User: The target is an Immunity protein 63 domain-containing protein from Pseudomonas, possibly one domain of a longer chain. The binder is a 90-residue minibinder. Where does it sit?

Target: MEINSGEFDYVCSERGFEIYRRRTASLDELLYWIISSVAFKLASDYELANRIFGVDSRRLIFSKYISILGQVNEEWEKKASDEVKLILINAPYSDA

Starting binder: MKEFEIEIRGKGGDGPEEETVKMNEDDFDDDDIDINDPTAKHVFDELANLFKDDDDDDDDDDDDDIIKLFYKAAKIYILIVKAAKKLAKQ

In silico complex, binder last:
């Protein structure tokens, strides 16, 4: 199925405040953002059910998140891994 | 709770300037898909082609996660397709 729209904005907000906004003309890129958001929610739920005290919760969340996207395809697994690497540069893991 | 919006912009000209699909994290879980909806059938076909084959050597312990992901992604994508069709017709 083909969609001939001009552009897509993907907007994440919390408590009425915009957290981020991404723009693309590519449906494939939009689908990645949507599916990765769902995968991240699934990974967060997984971590909550398997929480390890004294360990940065993001360790399990990010690991599970990348694993879930890898089951979709290898390209998205790599994209997710690269995104996590950038996050960790700015906010390294911090275990209690 | 995070809220997500997908703002779909037309290429200008006639009809609405923009359509919006809104959802939050909990909405990923709540709605049933009408499997008889022609839009839903097309979405399922496109997403099935995107997901890799089951004959990979991967551990299959996570099959439930992939099914959940596929279903939730399909729900969102159906809404996007319907919004884009509304823009094109108006």

Reply: The site has two parts. One is the edge of a target strand running from Gly6 to Glu14, where binder residues 3 to 9 add a strand of their own through backbone hydrogen bonds. The other is a greasy helix face with Leu27, Leu30, Leu31, Ile34, Ile35 and Val38, covered largely by the binder's second long helix. Target Gln71, Val72 and Trp76 border that helix face. The structures and the binding effects alike are computed, not measured, and may be wrong.

User: Start with the binding strand. A candidate carries E3N and I6Y. In the parent sequence, Glu3 pairs with target Ser13 through its backbone, and Ile6 sits against target Tyr10, Leu30 and Ile34. What happens?

Reply: Predicted affinity falls sharply, so the parent sequence stays as it is. The model no longer settles on a placement for this binder, which leaves no new contacts to read. Tyrosine is bulkier and more polar than isoleucine, which may suit this greasy spot poorly, but the two mutations came together and the blame can't be divided.

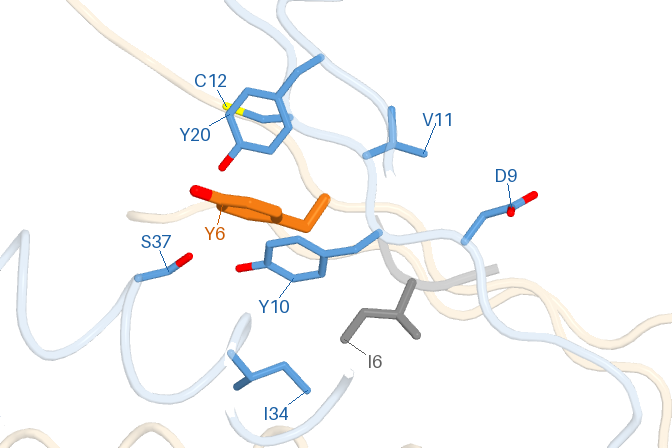
I6Y laid onto the earlier pose, with the old side chain gray, the new one orange and target residues including Tyr10, Cys12 and Ile34 blue. In every panel, a dashed line is a polar contact in that particular model; some don't hold up in repeat predictions, and the text doesn't count them.

User: Next, K11R and L47K. Lys11 is in a loop beside target Ser5 and Gly6, while Leu47, on the first helix, only grazes target Ile35. Does more positive charge help?

Reply: This candidate is expected to be a weaker binder, and neither mutation is kept. Arg11 makes only light contact with target Asn4, Ser5 and Gly6. Lys47 gains a salt bridge to target Asp28, yet elsewhere Lys68 loses target Leu42 and Val81 loses target Met1. Perhaps a charged side chain is a poor trade for leucine near a greasy surface, though this pair doesn't isolate that.

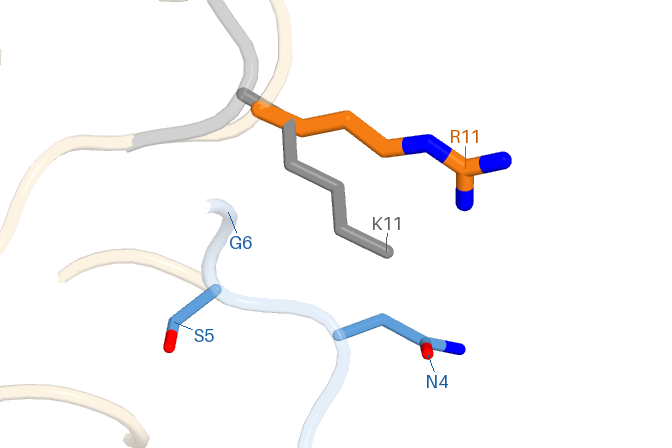
K11R beside target residues Asn4, Ser5 and Gly6.

User: What about Y77M alone? Tyr77 is on the second helix, against target Leu27 and Leu31.

Reply: Computed binding holds about level, so the parent sequence keeps its tyrosine. Met77 still covers target Leu31 and swaps Leu27 for target Met1. Both side chains are large and can bury greasy surface, which probably explains why the exchange costs so little.

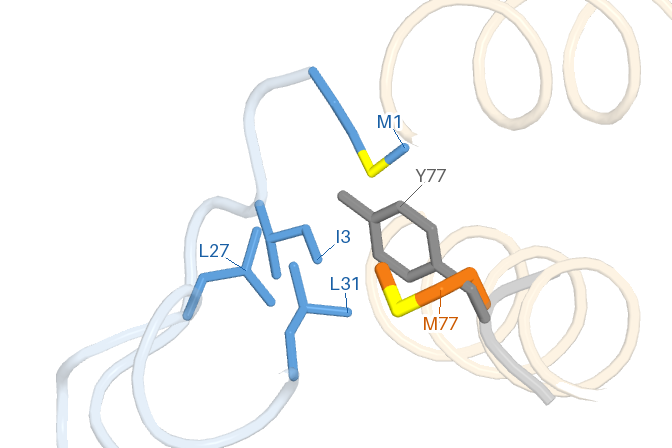
Y77M near target residues Met1, Ile3, Leu27 and Leu31.

User: And if position 77 shrinks instead? This candidate has Y77A, along with L47W on the first helix.

Reply: It is predicted to diminish binding, and the parent sequence doesn't change. Ala77 gives up both leucines and just grazes target Met1. Trp47 does gain target Leu31 and Ile35, but Lys52 loses its contacts with target Gly70, Gln71 and Val72. Alanine is probably too small to replace the tyrosine's coverage, and whatever Trp47 adds isn't enough to rescue the pair.

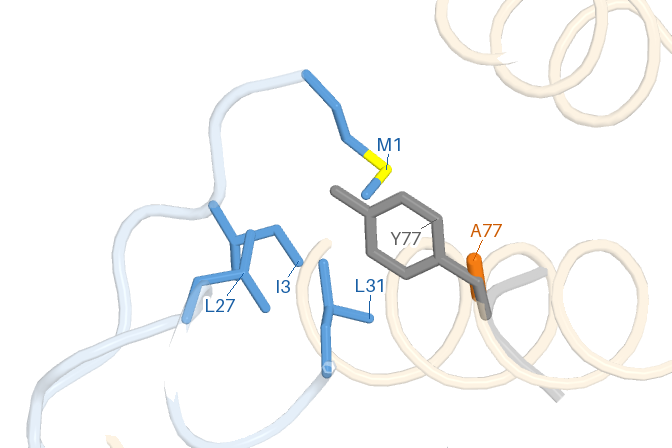
Y77A near target residues Met1, Ile3, Leu27 and Leu31.

User: Now the binder's first residue: M1Q. Met1 lies lightly against target Ser13, Glu14 and Arg15.

Reply: Computed binding goes up, and M1Q joins the parent sequence. The contacts don't show why: Gln1 touches the same three residues just as lightly, and two contacts on the second helix, Lys68 with target Leu42 and Leu69 with target Ala39, disappear. One possible reason is that a polar side chain is more at home beside polar and charged neighbors.

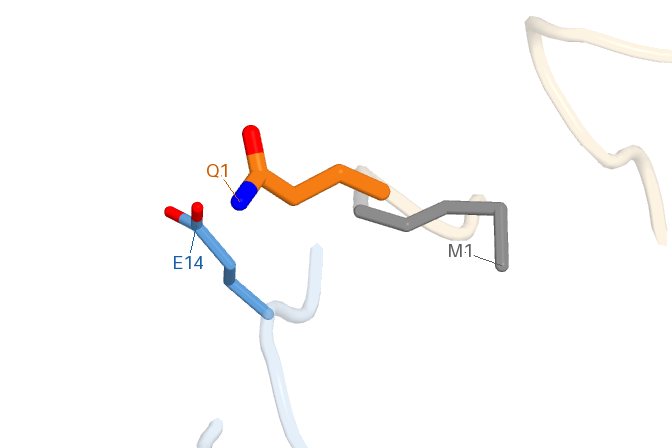
M1Q beside target residue Glu14.

User: With Gln1 in place, take D65V. Asp65 opens the second helix, forming a salt bridge with target Lys64 and touching target Ile68.

Reply: Predicted affinity barely moves, and Asp65 stays. Val65 loses the salt bridge, keeps target Ile68 and adds target Leu42. Nearby, Asp62 gains a hydrogen bond to target Gln71. New greasy contact may roughly pay for the lost charge pairing.

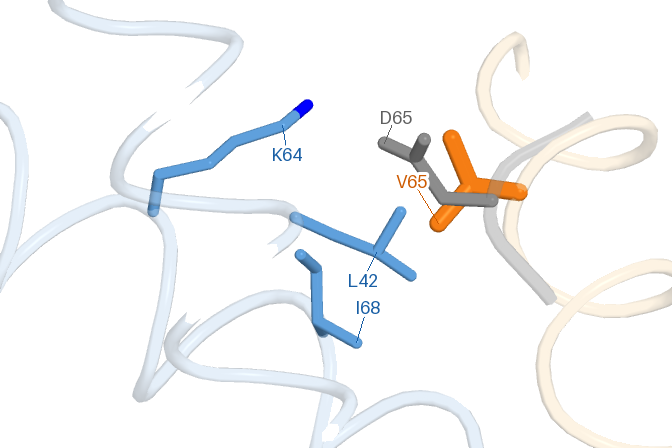
D65V near target residues Leu42, Lys64 and Ile68.

User: One position along is Ile66, which rests on target Gln71. What does I66F do?

Reply: It is predicted to diminish binding, so isoleucine remains. Phe66 still covers target Gln71, and the binder's backbone there gains a hydrogen bond to the same residue. Leu69 also picks up target Ala39 and Leu42, while Glu46 loses target Met1. On contacts alone this looks like a gain, so they don't explain the drop; the larger ring may simply fit less well.

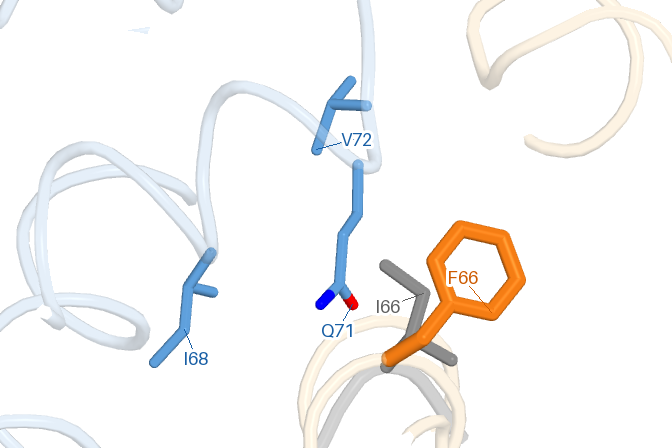
I66F near target residues Ile68, Gln71 and Val72.

User: Back to position 65 with a longer greasy side chain: D65M.

Reply: No real change in computed binding, and the parent sequence keeps Asp65. Met65 reaches target Tyr46, Lys64 and Ile68, and Lys68 regains target Leu42. Against that, the salt bridges from Asp65 to target Lys64 and from Asp26 to target Lys41 are both gone. As with valine, greasy contact seems to offset lost charge pairing.

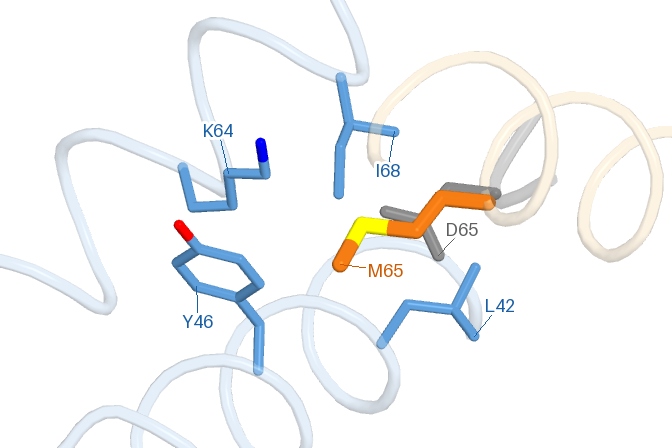
D65M near target residues Leu42, Tyr46, Lys64 and Ile68.

User: Now F51H. Phe51 is in the loop after the first helix, against target Val72.

Reply: This is expected to be a much weaker binder, and the phenylalanine stays. His51 keeps target Val72 and adds a side-chain hydrogen bond to the backbone of target Gln71. Other contacts slip away: Asp26 loses its salt bridge with target Lys41, and Glu46 its hydrogen bond to target Met1. Histidine is more polar than phenylalanine, a likely drawback against valine that one hydrogen bond doesn't repay.

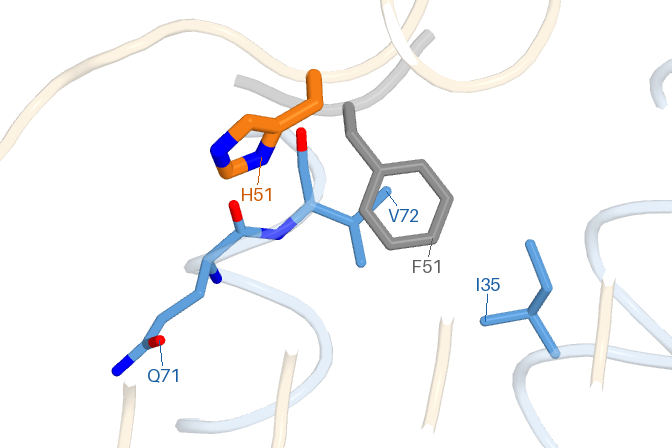
F51H near target residues Ile35, Gln71 and Val72.

User: Another candidate has D65F and K72L, both on the second helix. Lys72 lies against target Val38.

Reply: Predicted affinity drops by a large margin, and neither mutation is adopted. Phe65 covers target Leu42, Tyr46, Lys64 and Ile68, while Leu72 now only grazes target Val38. Valine and methionine at 65 are tolerated, so losing the aspartate is unlikely to be the whole problem. The ring at 65, the leucine at 72 or the two together could be responsible.

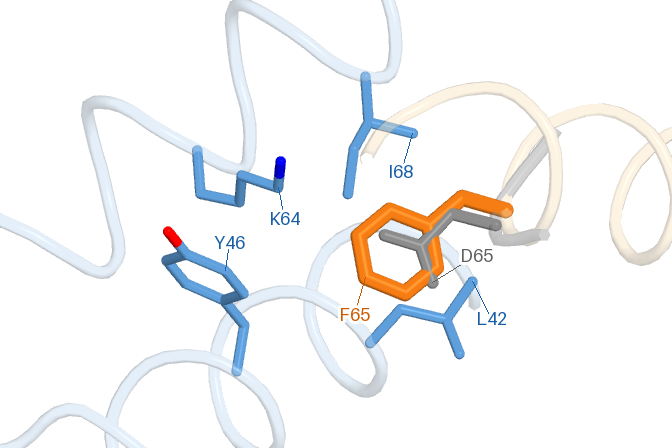
D65F near target residues Leu42, Tyr46, Lys64 and Ile68.

User: On the binding strand, Phe4 covers target Tyr10, Cys12 and Ser37. What does F4V do?

Reply: Computed binding is nearly unchanged, and the parent sequence keeps Phe4. Val4 holds on to target Tyr10 but gives up Cys12 and Ser37. Ile6 also loses target Ile34, while Lys2 gains target Ile19 and Glu7 gains target Val11. A smaller side chain appears acceptable here, perhaps because it is still nonpolar.

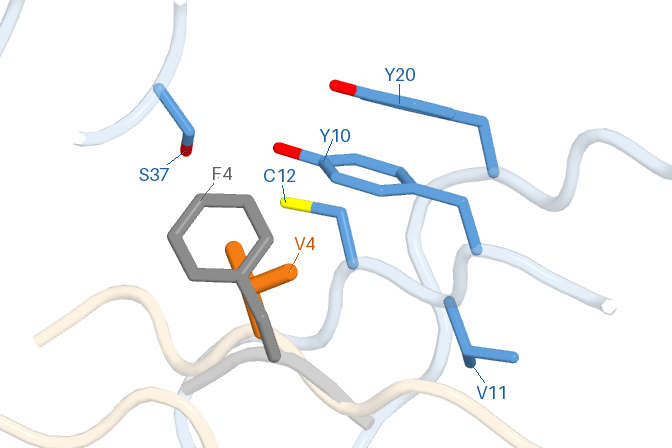
F4V near target residues Tyr10, Val11, Cys12, Tyr20 and Ser37.

User: Consider a pair away from the interface: V43A on the first helix and D53H in the loop after it. Neither original residue has a steady contact with the target.

Reply: The pair is predicted to boost binding, so both mutations enter the parent sequence alongside M1Q. Ala43 and His53 don't touch the target steadily either, so direct contacts can't account for the gain. Replacing Asp53 does remove a negative charge from a very acidic binder, which may help, but the two mutations aren't separated.

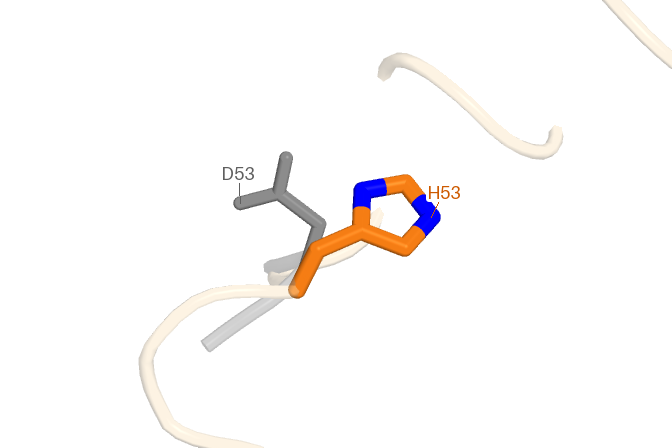
D53H, with no target residue close enough to be drawn.

User: From that new parent sequence, F51Y comes with V81Y. Val81 is on the second helix, grazing target Ile3.

Reply: Computed binding goes down a long way, and both changes are dropped. Tyr51 still covers target Val72, and Tyr81 gains firmer contact with target Met1 and Ile3. Yet Phe4 loses target Ser37, Glu7 loses target Asp9, and Met23 loses target Val38. Tyr51 may suffer from added polarity, as His51 might, but Tyr81 could equally be at fault.

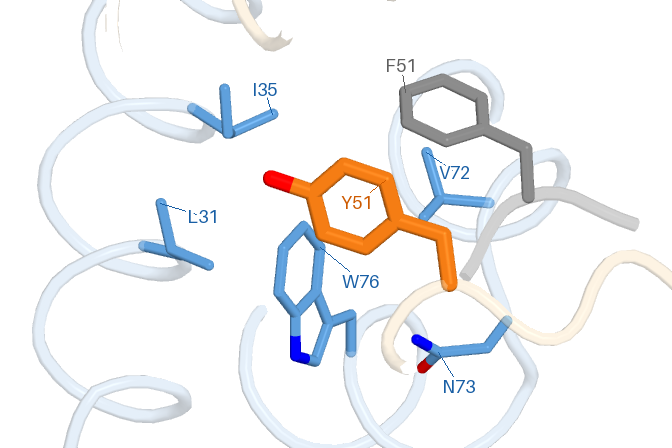
F51Y near target residues Leu31, Ile35, Val72, Asn73 and Trp76.

User: Phe4 tolerates valine. Does it tolerate F4Y, which keeps the ring?

Reply: No: predicted affinity falls heavily, and phenylalanine is retained. Tyr4 still covers target Tyr10, Cys12 and Ser37, so its own contacts don't explain the loss. Farther off, Met23 and Phe28 both lose target Val38, and Phe28 also loses target Leu42. Since valine is tolerated, the tyrosine's added polar hydroxyl is a plausible culprit.

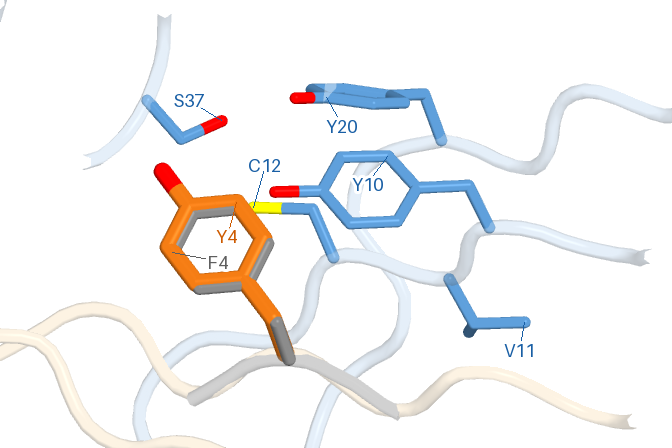
F4Y near target residues Tyr10, Val11, Cys12, Tyr20 and Ser37.

User: Next, D31E and A84Q. Asp31 is in a loop without steady target contact; Ala84, late in the second helix, touches target Ile3.

Reply: Together they make an expected weaker binder, and the parent sequence is unchanged. Glu31 still has no steady contact. Gln84 trades target Ile3 for target Phe8, while Arg9 loses a backbone hydrogen bond to target Gly6 and Glu46 loses target Met1. A longer, polar side chain may suit this greasy patch less than alanine, though D31E could also contribute.

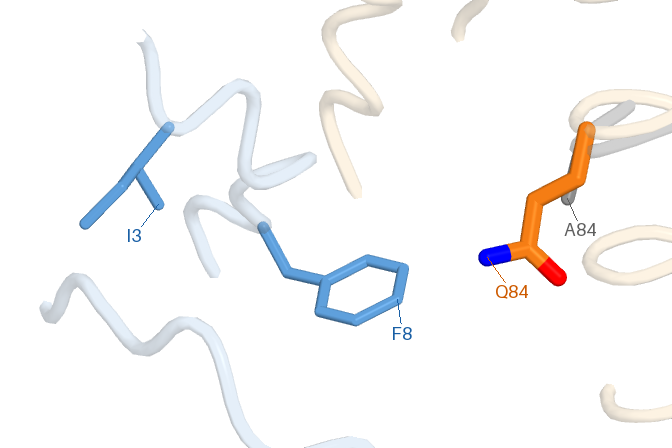
A84Q near target residues Ile3 and Phe8.

User: How about G10V with I66A? Gly10 follows the binding strand and only grazes target Gly6.

Reply: Computed binding drops steeply, so neither is carried forward. The whole pose shifts. Glu3, Glu5 and Glu7 now pair through their backbones with target Arg15, Ser13 and Val11, each two residues along from the earlier partner. Val10 gains target Phe8, and Ala66 still touches target Gln71. Valine is bulkier than glycine, which might disturb the strand, but the smaller residue at 66 may matter as well.

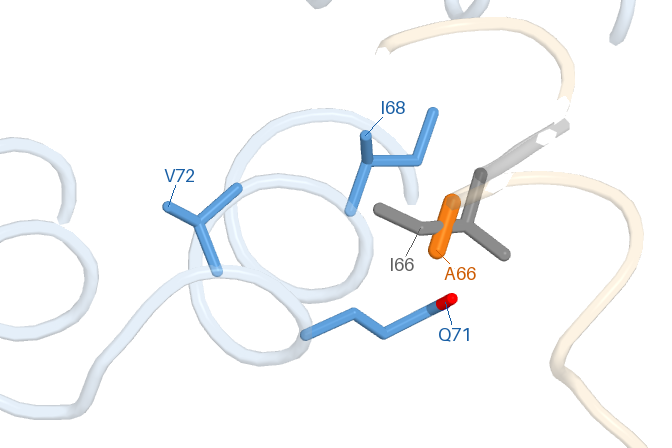
I66A near target residues Ile68, Gln71 and Val72.

User: Position 4 again, now with a charge: F4R.

Reply: It is predicted to diminish binding severely, and Phe4 stays. The model finds no settled placement for the binder, so there are no contacts to compare. A positive charge is probably a poor substitute for a greasy ring beside target Tyr10 and Cys12.

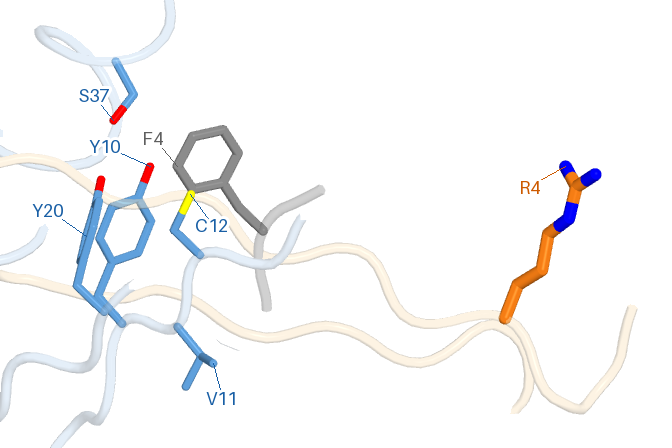
F4R laid onto the earlier pose, near target residues Tyr10, Val11, Cys12, Tyr20 and Ser37.

User: Then I6Y returns, this time with L50R. Leu50 is on the first helix, against target Trp76.

Reply: The result is an expected binder far weaker than its parent sequence, which again stands. Tyr6 keeps target Tyr10, Leu30 and Ile34. Arg50 keeps target Trp76 and adds Leu31, a salt bridge to target Asp28 and a backbone hydrogen bond to target Asn73. Along the strand, though, Phe4 loses target Ser37 and Lys2 trades target Cys12 for Glu14. The added polarity at both positions may hurt, but the contacts don't show which mutation matters more.

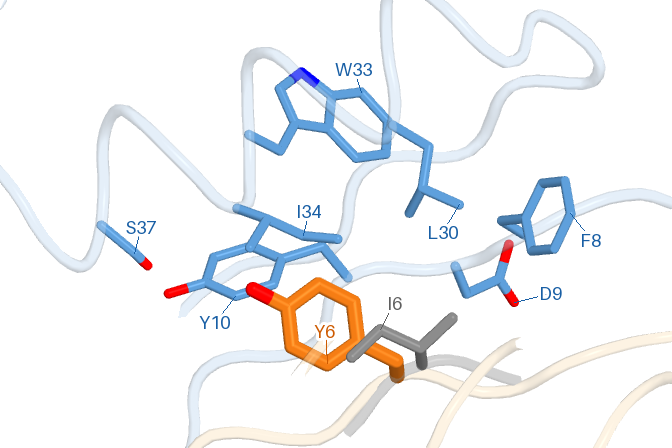
I6Y near target residues Phe8, Asp9, Tyr10, Leu30, Trp33, Ile34 and Ser37.

User: Which sequence comes out best overall?

Reply: The one carrying M1Q, V43A and D53H, whose predicted affinity is far above that of the starting binder.

Best binder: QKEFEIEIRGKGGDGPEEETVKMNEDDFDDDDIDINDPTAKHAFDELANLFKHDDDDDDDDDDDDIIKLFYKAAKIYILIVKAAKKLAKQ

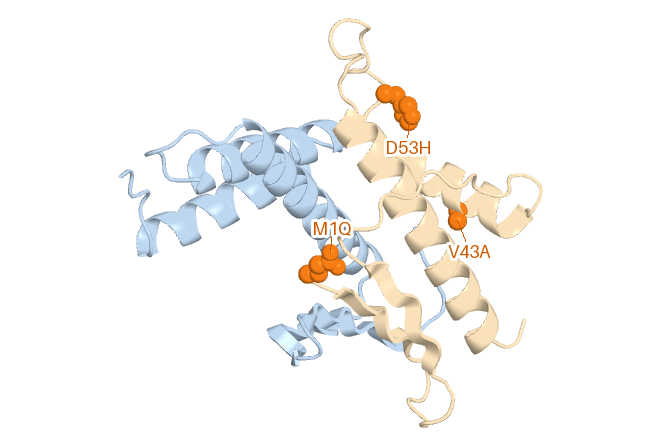
The whole final complex, target pale blue and binder pale orange, with side chains that differ from the start as orange spheres.

User: So what does this target want from a binder?

Reply: The predictions favor a strand that pairs with the target's edge, backed by a greasy helix. On the strand, position 4 needs a nonpolar side chain: phenylalanine and valine score alike, whereas tyrosine and arginine cost a great deal. Isoleucine looks best kept at 6, since both candidates with tyrosine fall far, though each carries a second mutation.

Around target Gln71 and Val72, phenylalanine suits position 51 and isoleucine suits 66. Histidine at 51 and phenylalanine at 66 each lower computed binding on their own; tyrosine at 51 and alanine at 66 also appear in losing pairs. At 77, against target Leu27 and Leu31, a large side chain such as tyrosine or methionine is favored, and alanine is doubtful.

Position 65 is more forgiving: aspartate, valine and methionine come out level, though phenylalanine is suspect. Glutamine at position 1 is favored beside the polar end of the target strand. The gain from V43A and D53H suggests that residues off the interface deserve attention too.

What to avoid, above all, is adding polarity or charge where the binder covers greasy target surface. A new hydrogen bond or salt bridge there is no assurance of stronger predicted binding: His51, Lys47 and Arg50 all gain one in candidates that fall, although the last two come with other mutations.